# Substitutions in a minibinder against a Chloroflexota thioesterase

The target was a thioesterase from Chloroflexota, possibly a single domain of the protein.

Target sequence: MASAIPTGLTHEMMATVTEDMSPPHLKGAAVLSTPAMISLMEQCALQAMLPYLDPGETTVGTEVCVTHDAALRVGQQVTIRARFQGVEGRRYVWEVEALGPDGRRIGGGTHKRAVVSLARLGGQGG

Starting minibinder: DDIEFLDYYKRKNYKMYLYKVKYKGKEYLLEIYFIKKIFGYVILLVLSPLDDPFKSEVVSYKEFLI

Co-folded model of the target and the binder:
Amino acid sequence: MASAIPTGLTHEMMATVTEDMSPPHLKGAAVLSTPAMISLMEQCALQAMLPYLDPGETTVGTEVCVTHDAALRVGQQVTIRARFQGVEGRRYVWEVEALGPDGRRIGGGTHKRAVVSLARLGGQGG
Amino acid sequence: DDIEFLDYYKRKNYKMYLYKVKYKGKEYLLEIYFIKKIFGYVILLVLSPLDDPFKSEVVSYKEFLI
Repeated sequence: MASAIPTGLTHEMMATVTEDMSPPHLKGAAVLSTPAMISLMEQCALQAMLPYLDPGETTVGTEVCVTHDAALRVGQQVTIRARFQGVEGRRYVWEVEALGPDGRRIGGGTHKRAVVSLARLGGQGG
Repeated sequence: DDIEFLDYYKRKNYKMYLYKVKYKGKEYLLEIYFIKKIFGYVILLVLSPLDDPFKSEVVSYKEFLI
């Protein structure tokens, strides 16, 4: 880490729900799937952390504790919000939310990430 | 309490195994995802009530580095 992340730091990203983000087991349900929602939350938290990392660093997810609270249809926009809560040991704790176009909560909870070295991921940390 | 395999799904970046779980008299869908990542994979477990599959909870998430 090149610098500390300010507590309460907030980052947002927006995406349009696409058909490939829909659930495989609910045929005809053209809605945002849970794993796609989580992927967007992970991307949002990673984006928020990037300016604070040292060269050659990235982050990996260590915990996702969220609920999926409402459907959001293919073609609708989702806003992902990540807010930094603090550090627990080596884990950076984020509050994450997914919001619909009217601000309705689609899902959310807590997501934790750890900083890792790309050199170690490239097969040296084995 | 019991667990019944229902189906298997494959997408470009993940596999998912679908189960029906009976726990304390209530039935749930359990979705077990194996998700490809650039530096490893994630095992994700999602639980939802059988009668309301759009309201679910992540019950486990673990990333494994390779």

All structures and binding effects described here were predicted by computation, and none was measured in the laboratory.

1. L29Y, in the binder's third strand, was predicted to be neutral. Neither leucine nor the larger tyrosine made steady contact with the target, so the starting sequence remained the working design.

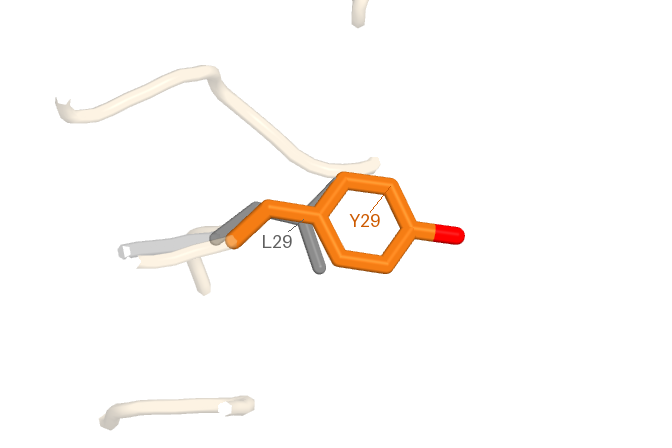
L29Y, with no target residue near enough to draw; close-ups show the old side chain in gray, the new one in orange and target residues in blue. These views use one predicted model apiece and draw its polar contacts as dashes; the description keeps to bonds found in a majority of the models.

2. R11A/K37E/E63Y was predicted to be deleterious and was set aside. Binder Arg11 had hydrogen-bonded to the backbone of target Ser22 and rested on Pro24, which alanine could not do. The binder's Lys37 salt bridge to target Glu42 became a pairing of like charges. Tyrosine at binder position 63 removed another such pairing, but traded a hydrogen bond to target Gly61 for packing. The losses probably outweighed that relief.

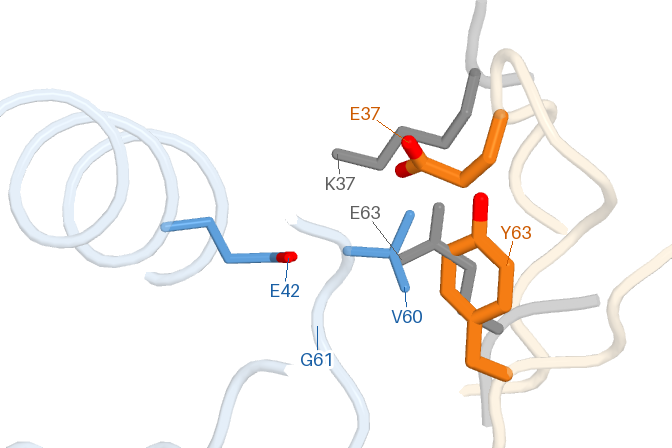
E63Y and K37E with target Glu42, Val60 and Gly61.

3. Y8V/Y9F/L29Y/F54Y was predicted to be beneficial and became the working design. Binder positions 8 and 29 made no steady contact, and Phe9 kept tyrosine's packing against target Pro24 and His25. In a binder loop, Tyr54 retained contact with target Leu26, Ala29 and Val31 and also reached Ala71. Binder Arg11 gained a further hydrogen bond to target Ser22, and binder Tyr14 met target Pro35. This broader contact may explain the gain, though no single substitution could be credited.

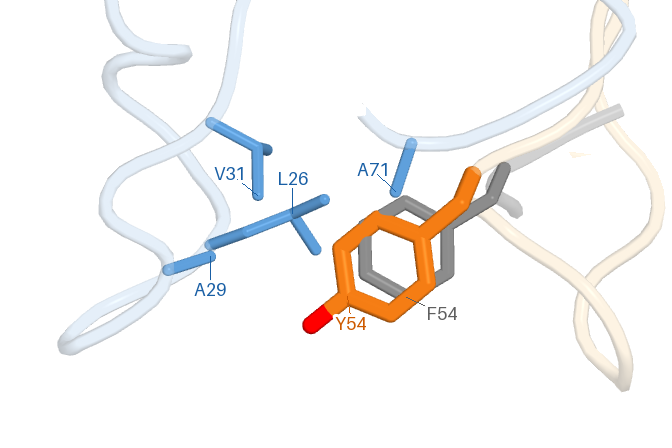
F54Y with target Leu26, Ala29, Val31 and Ala71.

4. The mutant R11Y/M16F/Y54H/E57T was predicted to be strongly deleterious. Binder Tyr11 lost arginine's bonds to target Ser22, and binder Phe16 gave up methionine's packing on target His25. The smaller, more polar histidine at 54 left the target's hydrophobic Leu26, Ala29 and Val31 patch, while position 57 stayed marginal. Several contacts failed together, so blame could not be divided.

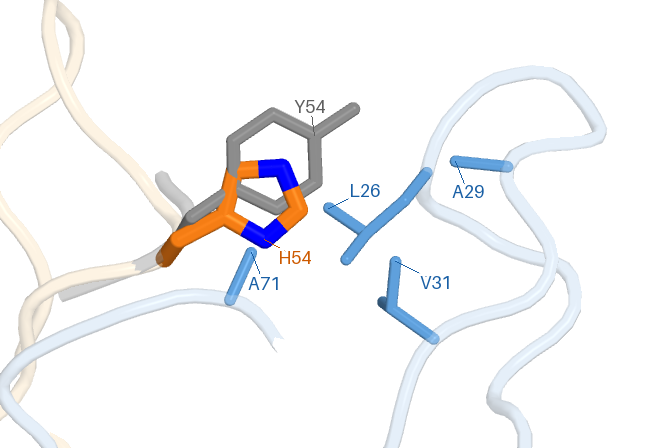
Y54H with target Leu26, Ala29, Val31 and Ala71.

5. E31D alone was predicted to be strongly deleterious. From the binder's third strand, Glu31 had packed against and hydrogen-bonded to target His25, which aspartate only grazed. Binder Arg11 and Tyr54 also lost their recently gained contacts. Since aspartate keeps the charge but is one carbon shorter, reach seemed to matter here.

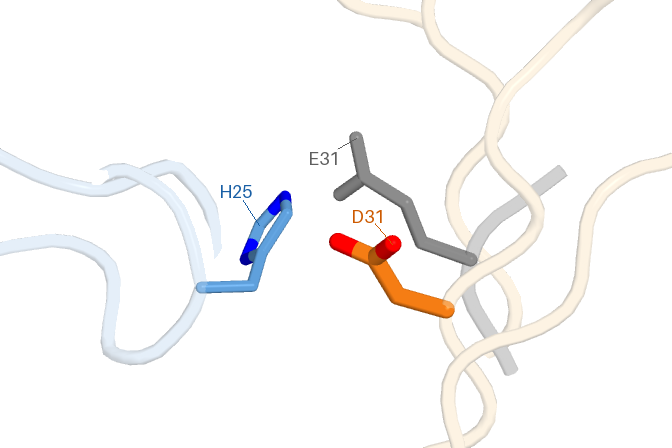
E31D with target His25.

6. K55E, a charge reversal in a binder loop, was predicted to be strongly deleterious. Both side chains lay against target Asp69, so packing did not explain the result. The likely cause was electrostatic: lysine complements an aspartate, whereas glutamate repels it.

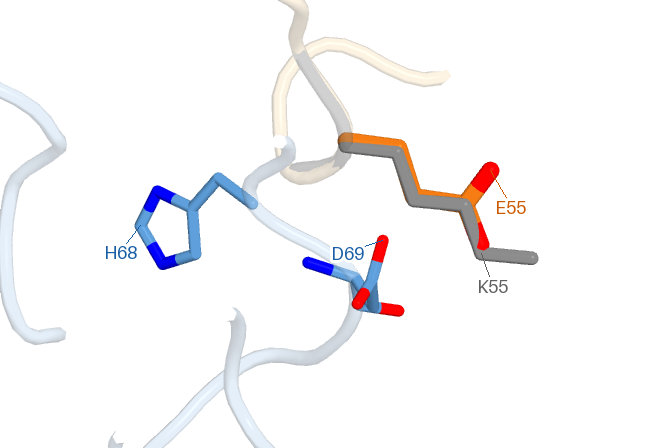
K55E with target His68 and Asp69.

7. L18F/K37E/L44R/Y61H was predicted to be strongly deleterious, and the binder could not be placed reliably. Previously, binder Leu18 had touched target His25, binder Leu44 had covered target Pro35 and Ile38, and binder Lys37 and Tyr61 had both bonded to target Glu42. Burying arginine against a nonpolar surface and bringing another acid near Glu42 were plausible costs.

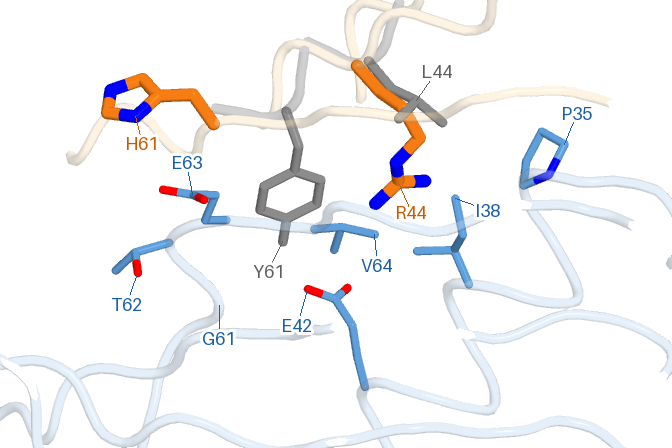
Y61H and L44R with target Pro35, Ile38, Glu42 and Gly61 through Val64.

8. F9D/R11M/L44W/S56T was also predicted to be strongly deleterious, leaving no dependable model of the complex. It replaced the binder's ring against target Pro24 and His25 with a charge and removed the arginine that bonded to target Ser22. It also added bulk at binder Leu44 and at binder Ser56, the hydrogen-bond partner of target Thr34. Any of these could have contributed.

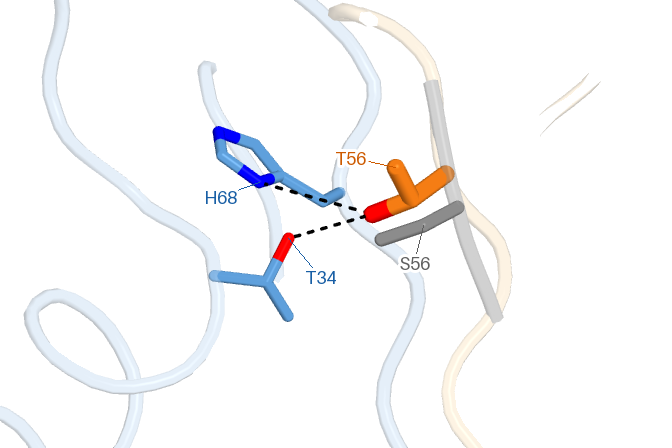
S56T with target Thr34 and His68.

9. E57F was predicted to be beneficial and was carried into the working design. In the binder's fifth strand, which paired with a target strand, glutamate had only brushed target Val66 and Thr67. Phenylalanine packed against Thr67. The gain may have come from that packing, from removing a negative charge, or from both.

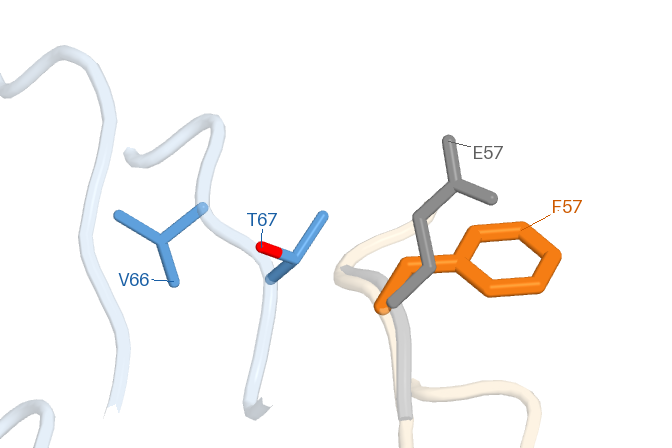
E57F with target Val66 and Thr67.

10. Farther along that strand, L65I was predicted to be neutral and was not kept. Leucine had touched target Val60 and Leu121, while isoleucine touched only Leu121. A similarly sized hydrophobic side chain apparently sufficed.

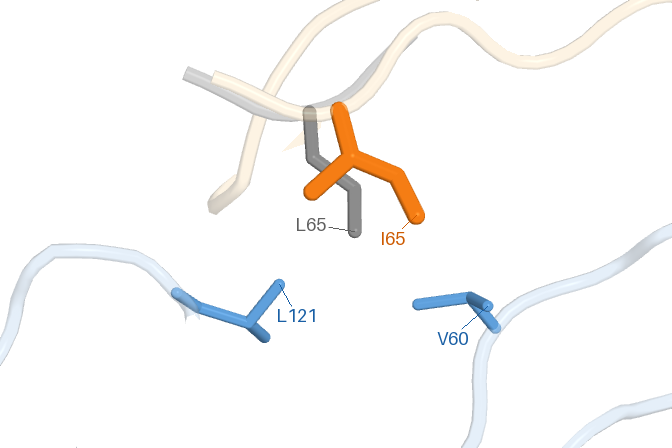
L65I with target Val60 and Leu121.

11. Y54E/S56A/L65D was predicted to be strongly deleterious. Binder Glu54 lost target Leu26 and Val31, keeping only Ala71, and binder Asp65 left target Val60 and Leu121. Binder Ala56 preserved the backbone bond to target His68 but had no hydroxyl for Thr34. Two acids facing hydrophobic patches, together with the missing hydrogen bond, offered a likely explanation.

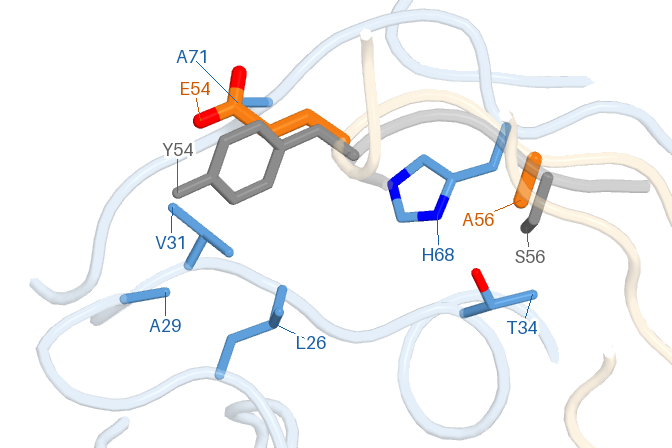
Y54E and S56A with target Leu26, Ala29, Val31, Thr34, His68 and Ala71.

12. For Y14V/V46T/Y61R, the predicted effect was strongly deleterious. Binder Val14 no longer reached target Pro24 or Pro35, and the more polar binder Thr46 scarcely met target Thr34. Binder Arg61 formed a salt bridge with target Glu42 and a hydrogen bond to Gly61, but of tyrosine's broad packing from Gly61 through Val64 it kept only Val64. The new salt bridge evidently did not offset the combined losses.

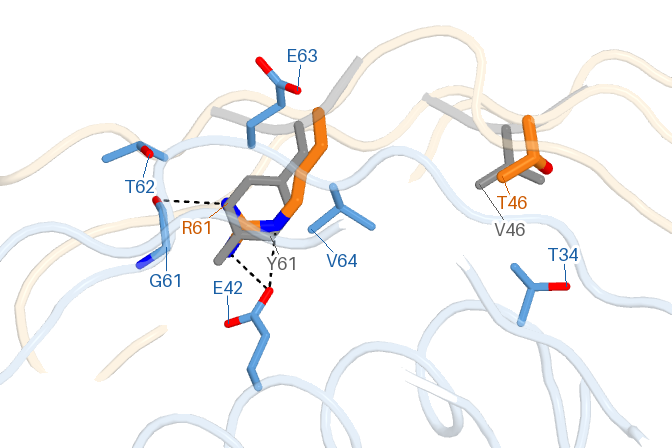
Y61R and V46T with target Thr34, Glu42 and Gly61 through Val64.

13. E31Q/F57R/I66N was predicted to be neutral, so the working design stayed as it was. Binder Gln31 lost the hydrogen bond to target His25, binder Arg57 only skimmed target Val66 and Thr67, and the binder's terminal Asn66 lost a backbone bond to target Gly122. The contacts did not explain why these losses were tolerated.

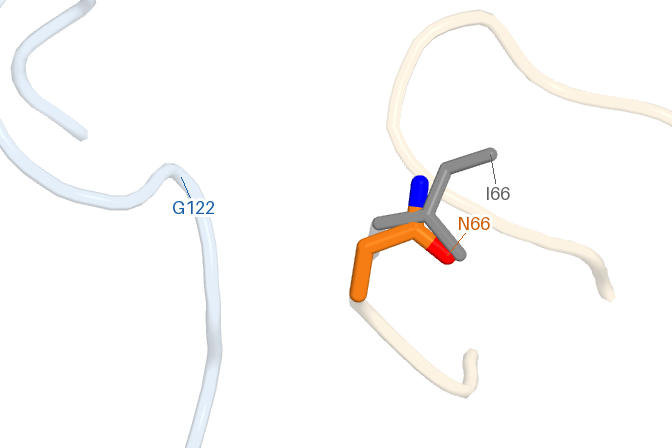
I66N with target Gly122.

14. L45V/F57R/I66N was predicted to be beneficial and became the working design. Position 45, in the binder's fourth strand, had no steady target contact with either side chain. Arg57 again gave up packing on target Thr67, and Asn66 lost the bond to target Gly122, so the contacts did not account for the gain. Valine suits strands and might have steadied the fold, but L45V was never tested alone.

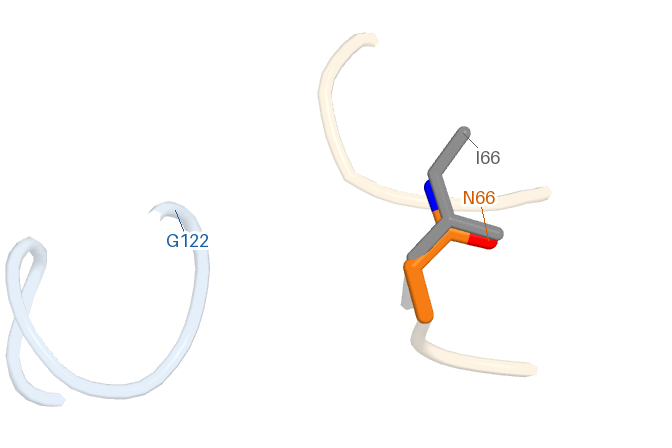
I66N with target Gly122.

15. R11Q/P53Y/Y54F/L65F was predicted to be strongly deleterious, and the binder shifted on the target. Binder Gln11 kept target Pro24 but lost the bonds to Ser22. Binder Phe54 moved from target Leu26 and Ala29 toward His68 and Ala70, while the new rings at 53 and 65 reached no new partners. Binder Tyr29, Lys55 and Ser56 lost their respective packing on target His25, packing on Asp69 and bond to Thr34. Removing proline may have loosened the loop, although this was not isolated.

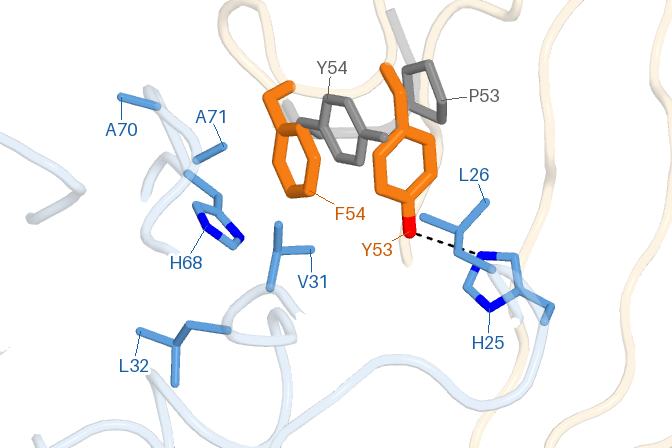
Y54F and P53Y with target His25, Leu26, Val31, Leu32, His68, Ala70 and Ala71.

16. L18E/L44S/K55S/L65K was predicted to be strongly deleterious, with no trustworthy placement of the binder. Three binder leucines that had packed on target His25, Pro35, Ile38 and Val60 became polar or charged, and the positive charge beside target Asp69 disappeared. Stripping so much hydrophobic surface was a plausible cause.

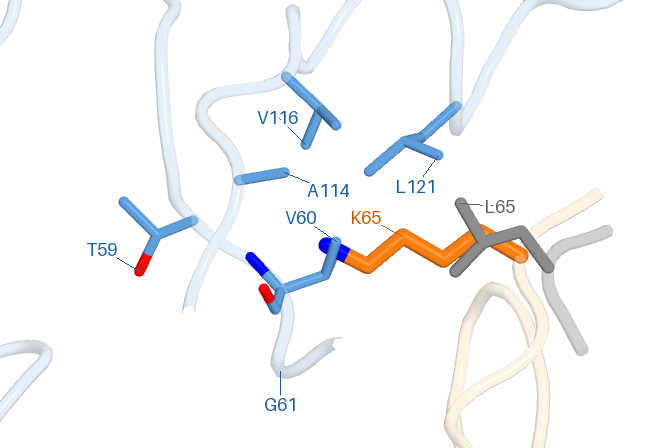
L65K, overlaid on the working design's pose, with target Thr59, Val60, Gly61, Ala114, Val116 and Leu121.

17. E31Q by itself was predicted to be neutral and was not adopted. Glutamine lost the hydrogen bond to target His25 and touched it only lightly, much as aspartate had. The contrast with E31D suggested that side-chain length mattered more than the charge or that bond.

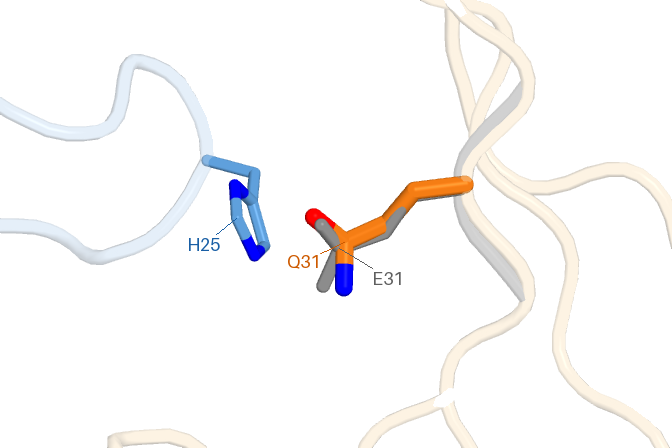
E31Q with target His25.

The best design was mutant 14, which carried Y8V/Y9F/L29Y/L45V/F54Y/F57R/I66N in terms of each position's most recent substitution (position 57 began as glutamate). It had a confidently modelled interface and was predicted to bind far better than the starting design.

Final minibinder: DDIEFLDVFKRKNYKMYLYKVKYKGKEYYLEIYFIKKIFGYVILVVLSPLDDPYKSRVVSYKEFLN

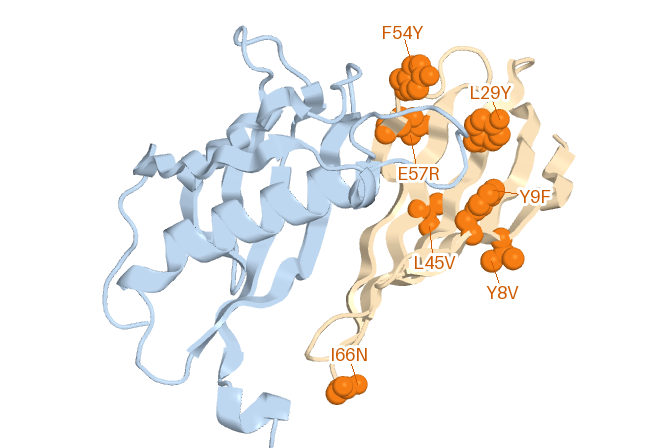
The final complex, with the target in pale blue, the binder in pale orange and side chains that differ from the start as orange spheres.

The predictions favored a binder whose fifth strand paired with the target, with Ser56 and Val58 bonding to the backbone of target His68 and Val66, and the Ser56 hydroxyl reaching target Thr34. Around target Ser22, Pro24 and His25, they favored arginine at binder position 11, an aromatic at 9, hydrophobic residues at 16 and 18, and glutamate or glutamine at 31. The target's nonpolar patches were best matched by binder Tyr54 on Leu26, Ala29, Val31 and Ala71, by binder Tyr14 and Leu44 around Pro35, and by leucine or isoleucine at binder position 65 near Val60 and Leu121. Target Glu42 suited binder Lys37 and Tyr61, and target Asp69 suited binder Lys55.

The clearest things to avoid, each shown by a single substitution, were aspartate at binder position 31 and glutamate at 55. With less certainty, because these changes came in combinations, the predictions also disfavored an acid at 37, the loss of Arg11 or the Ser56 hydroxyl, and polar or charged replacements at 44, 54 and 65.